# Recognition of an IS3/IS911 transposase by an antibody Fv

The target was an IS3/IS911 transposase, or possibly one domain of it, from unclassified Holosporaceae.

Target sequence: MTKSNIKKKPHTAAYKFKVALAALKGDKTISQLCQEYAVVSSQIYKWKAALLEHGSEVFKNACTTQDPNKEIEALHATIGRLKVENDFLSKVLGK

Starting Fv: VH: QVQLQESGPGLVAPSQSLSITCTVSGFSLTNYAVNWVRQPPGKGLEWLGMIRTDSSPSYNSALKSRLSISKDNSKSQVFLKMNSLHTDDTARYYCARISIYSFAYWGQGTTVTVSS VL: DIVLTQSPASLSASVGETVTITCRASGNIEQDLAWYQQKQGKSPQLLVYYATILADGVPSRFSGSGSGTQYSLKINSLQPDDFGSYYCQHSFGLPPTFGGGTKLEIK

Predicted complex (target, then binder):
């Protein structure tokens, strides 16, 4: 079966988000989404489920957090991300 | 709270036109498509058509020549019009936000009787 | 159009029994199948989506299974509140279609 042997290109977070939003609208059937985005139905379902389950996490670290320990953990996570990003950029830019 | 509510004429004469309004709340018609489904008394569910977020419709092919679906985003209203009614069009008419991903919200439906 | 064929058309069972309703699709719908319960005079209510996933608030005695063209809804330990009609539905392609329904009567 040719379809079972076709390698799928990696999907960026932005692409997964775009597909999940398109699915949420309800404008298109699952077969139309599969064809338009070159993905299988299980991927669409997985990405929509992930968006619904974890989408609220995009609003973590908002000023509505009143727990100091949660704020400290969020700052440590942000510092870790910035450190990794800074190290990568320094390496790429020859600094 | 997502809600959909249908309002229709109740009784309509054969050969006349049916107009039903679906009023939605708890979501924007610019973000979600809306579907129309009907159910004749004692029978199953039949999809009639839909209107997409960009206002483009799709219709059940068997009924397409008689159906028109439109909306007014600012009023949160979706409109179903069906021409040339037959007694076979007697049914409960639903609007629904039907999603392939678990968010099936239905109005309570409105009964339309086509009778002279 | 993909046709969904439900069986049985009607079914009687006692409280506490287990029943299974089937839905056969005329083409592969890749698990894009939902099950609805409809009590008399009410709108349909989602029970199962993506063939196997329970909707929020649905008791665990309901379960869906299947793939390709063959799907089932199983109801364990029937309760009096379970009588009514059950419909399968796909949105794999246009048009979305419904099965003919199964009327479940509790003795």
């Amino acid at each position: 079966m040719t379809k079972s042997n076709i390698k799928k290109k990696p999907h960026t977070a932005a692409y997964k988000f775009k597909v999940a939003l398109a699915a949420l609208k309800g404008d298109k059937t699952i077969s139309q989404l599969c064809q338009e985005y070159a993905v299988v139905s299980s991927q669409i379902y997985k990405w929509k489920a992930a968006l619904l389950e974890h989408g609220s996490e995009v609003f973590k670290n908002a000023c509505t957090t009143q727990d100091p320990n949660k704020e400290i953990e969020a700052l440590h996570a942000t510092i870790g991300r910035l450190k990794v990003e800074n190290d990568f950029l320094s390496k790429v830019l020859g600094k | 709270q997502v809600q959909l509510q249908e309002s229709g004429p109740g009784l309509v004469a054969p050969s006349q036109s049916l107009s039903i309004t679906c009023t939605v709340s708890g979501f924007s018609l610019t973000n979600y498509a809306v579907n129309w489904v009907r159910q004749p008394p004692g029978k199953g569910l039949e999809w009639l058509g839909m209107i997409r977020t960009d206002s483009s419709p799709s219709y059940n092919s068997a009924l397409k020549s008689r159906l028109s679906i439109s909306k007014d985003n600012s009023k949160s209203q979706v409109f179903l019009k069906m021409n040339s009614l037959h007694t076979d069009d007697t049914a409960r008419y639903y609007c629904a936000r039907i999603s392939i991903y678990s968010f099936a919200y239905w109005g309570q439906g409105t009964t339309v009787t086509v009778s002279s | 159009d993909i046709v969904l064929t439900q069986s049985p058309a009607s079914l009687s069972a006692s409280v506490g029994e287990t029943v299974t309703i089937t839905c056969r699709a005329s083409g592969n719908i890749e698990q894009d199948l939902a099950w609805y319960q409809q009590k008399q005079g009410k709108s349909p209510q989602l029970l199962v989506y993506y063939a196997t996933i329970l909707a929020d608030g649905v008791p665990s005695r309901f379960s869906g299974s299947g793939s390709g063209t063959q799907y089932s809804l199983k109801i364990n330990s029937l309760q009096p509140d379970d009588f009514g009609s059950y419909y399968c539905q796909h949105s794999f392609g246009l048009p979305p279609t419904f099965g003919g329904g199964t009327k479940l009567e509790i003795k």

The site comprised a target loop bearing G26, D27 and T29, together with helical residues including K25, I30 and Y45. Numbering is sequential along each chain and follows no antibody convention. All structures were modeled, so every binding effect is a prediction rather than a measurement. Each design was compared with its parent, the best design up to that point.

## Heavy-chain N31→F + Y101→L + light-chain F92→W

Heavy-chain N31 grazed target K25, and Y101 lay against target I44, Y45 and K48. Light-chain F92 engaged target T29, I30 and S31. With these replacements, predicted binding appeared enhanced, and the design became the parent.

F31 reached target K83, L101 retained target Y45 and K48, and W92 preserved its predecessor's packing and backbone hydrogen bonds. Light-chain E30 lost its hydrogen bond to target S41. Added nonpolar surface may have helped, although no replacement was tested alone.

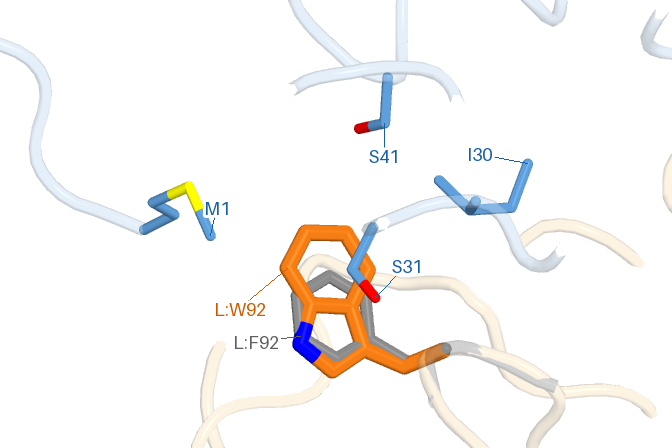
Light-chain F92→W near target I30, S31 and S41, with the old side chain gray, the new one orange and target residues blue. Only one of the repeated predictions is pictured each time, with dashes for its possible hydrogen bonds; the discussion ignores those that don't recur across predictions.

## Heavy-chain A33→L + light-chain Y50→N + G93→L

Heavy-chain A33 rested on target G26 and hydrogen-bonded to K25, backbone to backbone. Light-chain Y50 contacted target S42 and Y45, while G93 skirted target T29 and S31. The modeled variant seemed to bind far less strongly than the parent and was discarded.

No reliable pose emerged. Leucine may have crowded either site previously held by a small residue.

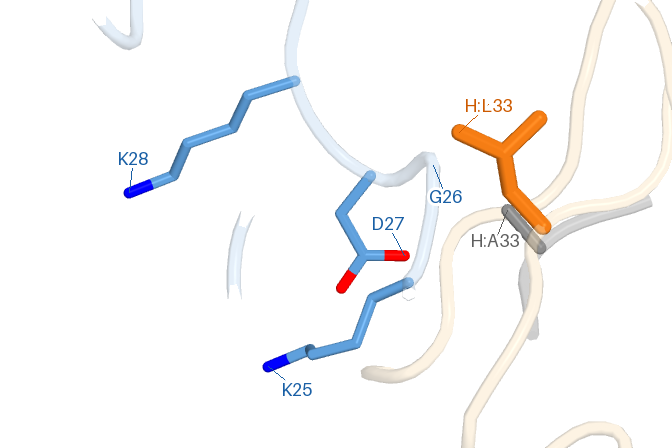
Heavy-chain A33→L, overlaid on the parent's pose beside target K25, G26 and D27.

## Heavy-chain I100→M + L101→D

I100 touched target A23 and I30, and L101 touched target Y45 and K48. For this variant, the interface was predicted to bind about as well as before, and the parent was retained.

In a shifted pose, M100 met target K48, A49 and L52, while D101 hydrogen-bonded to target Y45 and formed a salt bridge with K48. The cost of desolvating aspartate may have offset these gains.

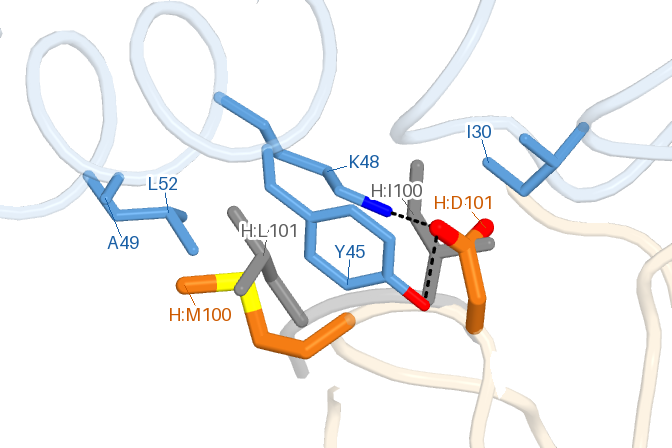
Heavy-chain I100→M + L101→D among target I30, Y45, K48 and L52.

## Heavy-chain A33→L + I100→V + S102→G

A33 adjoined target K25 and G26, I100 contacted target A23 and I30, and S102 scarcely reached target L52. Computationally, this design bound very unfavorably compared with the parent and was dropped.

It could not be placed with confidence. The recurrence of A33→L suggested, without proving, that leucine obstructed the close approach of the backbones.

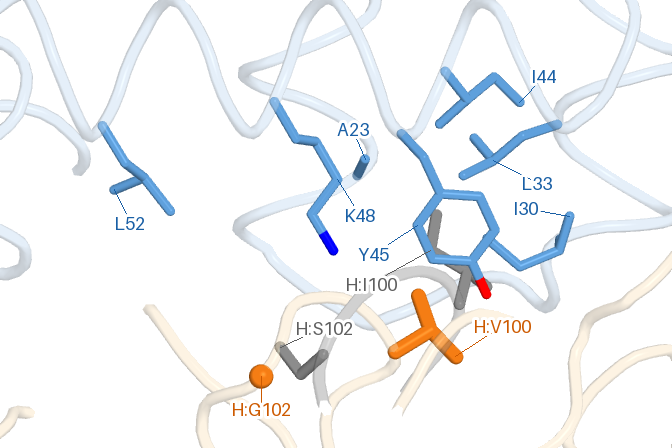
Heavy-chain I100→V + S102→G near target A23, I30 and L52.

## Heavy-chain Y32→F + T53→S + light-chain I53→K

Heavy-chain Y32 leaned on target L24, while T53 touched target K25 and hydrogen-bonded to D27. Light-chain I53 had no persistent partner. With these replacements, computed binding appeared enhanced, and all were carried forward.

The pose shifted, but F32 still met target L24 and S53 kept the hydrogen bonds to target D27. Light-chain K53 made no lasting contact. These local contacts did not explain the gain.

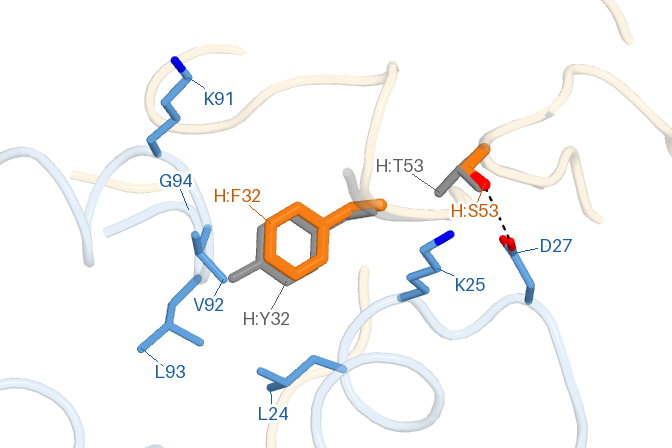
Heavy-chain Y32→F + T53→S beside target L24, K25 and D27.

## Heavy-chain R52→L + light-chain Y50→R + S91→A

Heavy-chain R52 hydrogen-bonded to the target backbone at D27, as light-chain Y50 did at S42 and light-chain S91 at I30. Y50 also touched target S41 and Y45. The variant seemed, in the model, to bind less strongly than the parent and was set aside.

Those hydrogen bonds vanished, although heavy-chain L52 still touched target D27 and light-chain R50 touched target Y45. Light-chain E30, Y49 and W92 also lost contacts. Poorer anchoring to the target backbone was a plausible cause.

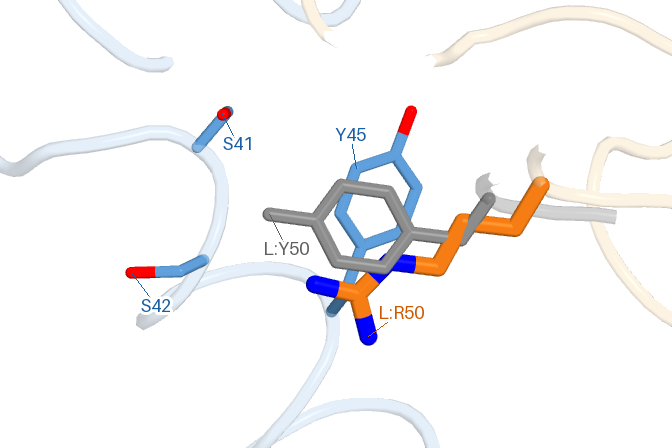
Light-chain Y50→R beside target S41, S42 and Y45.

## Light-chain D32→I + S91→D

D32 lay against target I30 and hydrogen-bonded to Y45, while S91 shared a backbone hydrogen bond with target I30. For this variant, the interface was predicted to bind better, making it the new parent.

After a shift in pose, I32 contacted target I30, D91 only brushed target T29 and I30, and light-chain E30 lost its backbone bond to target S41. Replacing a carboxylate with a hydrocarbon beside the target's isoleucine may have outweighed the lost hydrogen bonds, though the replacements were not separated.

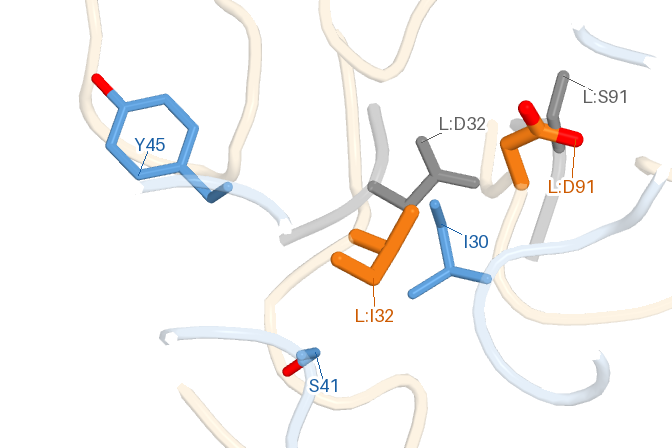
Light-chain D32→I + S91→D near target I30, S41 and Y45.

## Heavy-chain F31→E + S53→N + light-chain G93→L

Heavy-chain F31 now nestled among target L21, L24, K25 and F88, and S53 hydrogen-bonded to target D27. Light-chain G93 skirted target T29 and S31. Computationally, the design bound much less favorably than the parent, which was kept.

No dependable pose was found. Charge on a largely nonpolar patch, disturbed hydrogen bonding or crowding by leucine could each have contributed.

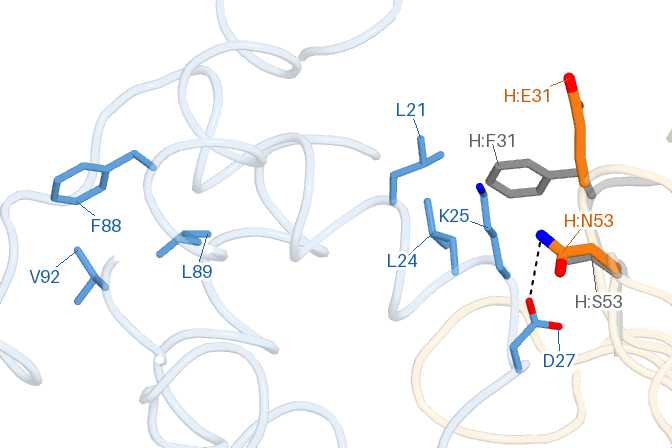
Heavy-chain F31→E + S53→N near target L21, L24, D27 and F88.

## Heavy-chain S53→T + S102→A + light-chain G93→D

Heavy-chain S53 held target D27, S102 lacked a stable contact, and light-chain G93 grazed target T29 and S31. With these replacements, predicted binding appeared diminished, and none was retained.

T53 kept the bonds to target D27, D93 hydrogen-bonded to target S31, and light-chain E30 regained target S41. However, the pose shifted and heavy-chain F31 lost target L24 and K25. That packing may have been worth more than the new polar contacts.

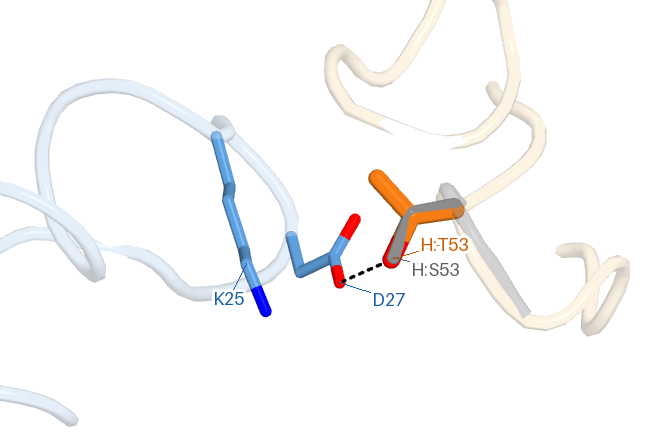
Heavy-chain S53→T beside target K25 and D27.

## Heavy-chain R52→E + light-chain D91→F

R52 lay along target D27 and bonded to its backbone, whereas D91 scarcely met target T29 and I30. The modeled variant seemed to bind far more weakly than the parent and was discarded.

Its pose was uncertain. Glutamate may have repelled target D27, and phenylalanine may have been too bulky.

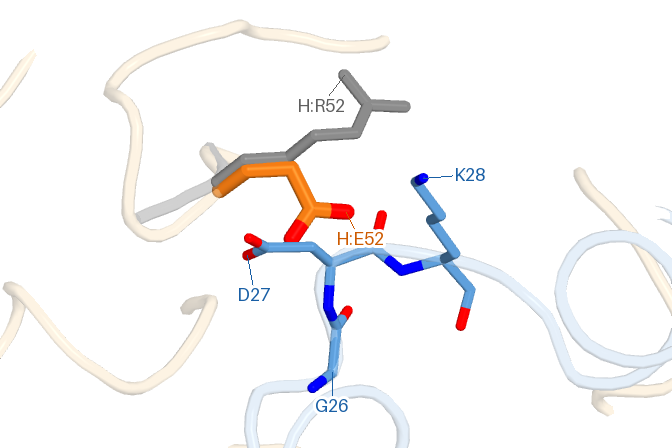
Heavy-chain R52→E, overlaid on the parent's pose beside target G26, D27 and K28.

## Heavy-chain A33→S + L101→M + light-chain G93→D

Heavy-chain A33 adjoined target K25 and G26, L101 contacted target I30 and Y45, and light-chain G93 brushed target T29 and S31. For this variant, the computed interface bound essentially no differently, so the parent stood.

S33 added hydrogen bonds to the target backbone at K25 and G26, M101 additionally reached target I44 and K48, and D93 bonded to target S31. The new polar contacts perhaps only replaced bonds to water.

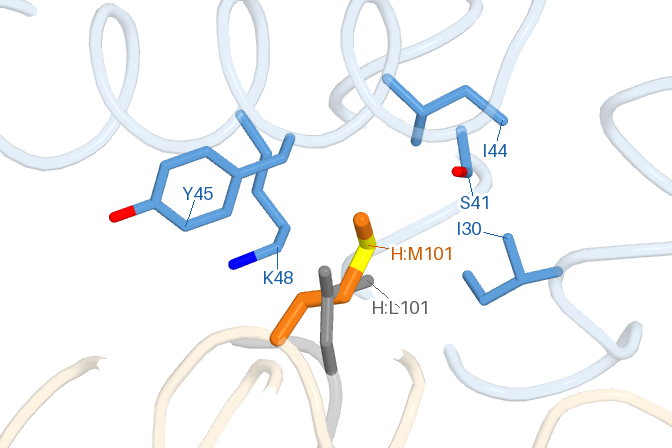
Heavy-chain L101→M among target I30, I44, Y45 and K48.

## Light-chain Y50→S + K53→M

Both parent residues rested on target Y45, and Y50 also hydrogen-bonded to the backbone of target S42. Computationally, the design bound very unfavorably relative to the parent and was dropped.

S50 still touched target Y45 but lost the bond to S42, while M53 made only glancing contact with target Y45. Serine was probably too short to span both target residues, although the loss of lysine may also have mattered.

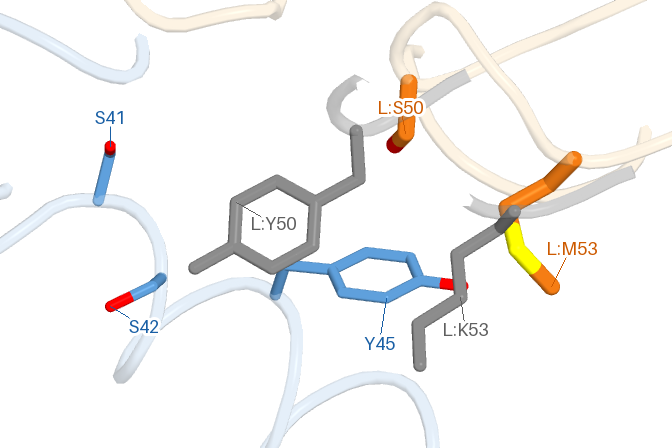
Light-chain Y50→S + K53→M beside target S41, S42 and Y45.

## Heavy-chain F32→T + R52→Y + I98→Y

F32 contacted target L24, R52 held target D27, and I98 grazed target G26 and K48. With these replacements, predicted binding appeared greatly diminished, and the parent remained.

No credible pose was available to explain the loss. Every design replacing R52 had fared worse, which implicated the arginine, though always alongside other changes.

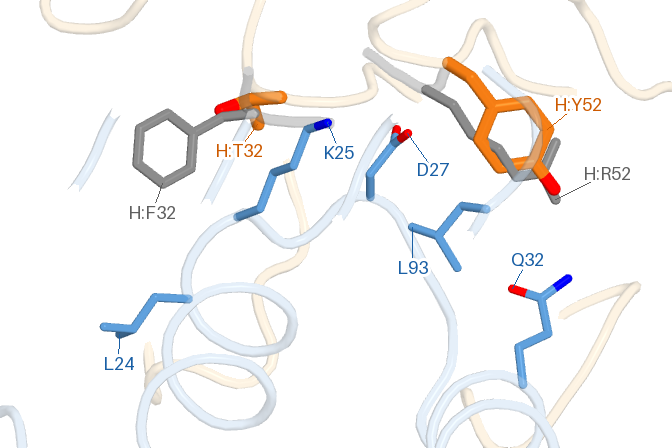
Heavy-chain F32→T + R52→Y near target L24, K25 and D27.

## Heavy-chain F31→I + I100→Y + light-chain G93→S

Heavy-chain F31 covered target L21, L24, K25 and F88, I100 contacted target Y45 and L52, and light-chain G93 skirted target T29 and S31. The modeled variant seemed to bind about as strongly as the parent and was not adopted.

In a shifted pose, I31 met target V92, Y100 retained target L52, and S93 stayed peripheral. Heavy-chain F32 gained target K25, so redistributed packing may have compensated for the losses.

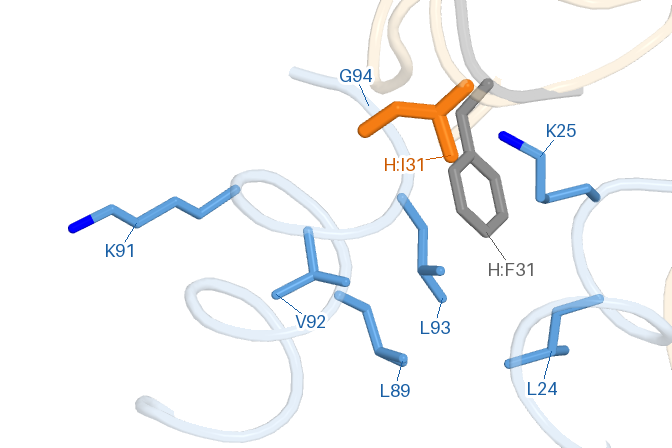
Heavy-chain F31→I near target L24, K25 and V92.

## Heavy-chain F31→I + I100→F

F31 again started on the patch around target L24, and I100 on target Y45 and L52. For this variant, the interface was predicted to bind worse, and the parent was kept.

The pose shifted, leaving I31 only brushing target K25 and F100 only brushing target K48. Heavy-chain F32 gained target K25, apparently too little to offset weaker packing at both replaced positions.

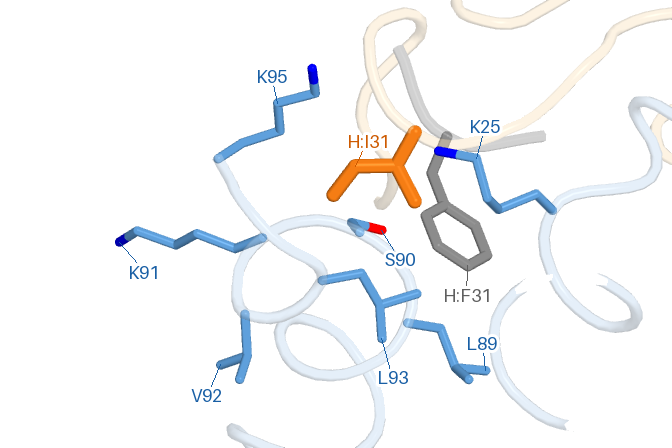
Heavy-chain F31→I near target K25, L89 and V92.

## The resulting Fv

The best design combined heavy-chain N31→F + Y32→F + T53→S + Y101→L with light-chain D32→I + I53→K + S91→D + F92→W. It was predicted to bind far better than the starting Fv, with moderate confidence in the modeled interface.

Final Fv: VH: QVQLQESGPGLVAPSQSLSITCTVSGFSLTFFAVNWVRQPPGKGLEWLGMIRSDSSPSYNSALKSRLSISKDNSKSQVFLKMNSLHTDDTARYYCARISILSFAYWGQGTTVTVSS VL: DIVLTQSPASLSASVGETVTITCRASGNIEQILAWYQQKQGKSPQLLVYYATKLADGVPSRFSGSGSGTQYSLKINSLQPDDFGSYYCQHDWGLPPTFGGGTKLEIK

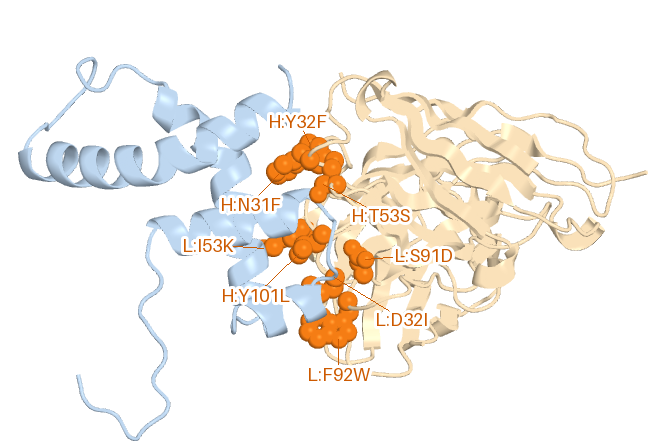
The final complex, with the target pale blue, the binder pale orange and side chains differing from the start as orange spheres.

## What the target asked of a binder

Because replacements came in groups, individual preferences remained inferences. At target K25 to D27, the predictions favored close hydrogen bonding from the heavy chain: a small residue at 33, arginine at 52 and serine at 53, with M50 packed alongside. They favored nonpolar heavy-chain packing on either side, with F31 and F32 around target L24, and I100 and L101 across target I30, Y45 and L52. Positions 31, 100 and 101 tolerated alternatives in some combinations.

In the light chain, the favored arrangement placed hydrophobic I32 and W92 against target I30, with the W92 backbone bonded to target T29 and S31. Y50 spanned target S42 and Y45, with K53 also resting on the latter.

The predictions argued against leucine at heavy-chain 33 or light-chain 93, acidic residues at heavy-chain 31 or 52, and removal of heavy-chain R52 or light-chain Y50. They favored preserving these anchors and the surrounding packing over simply adding polar contacts.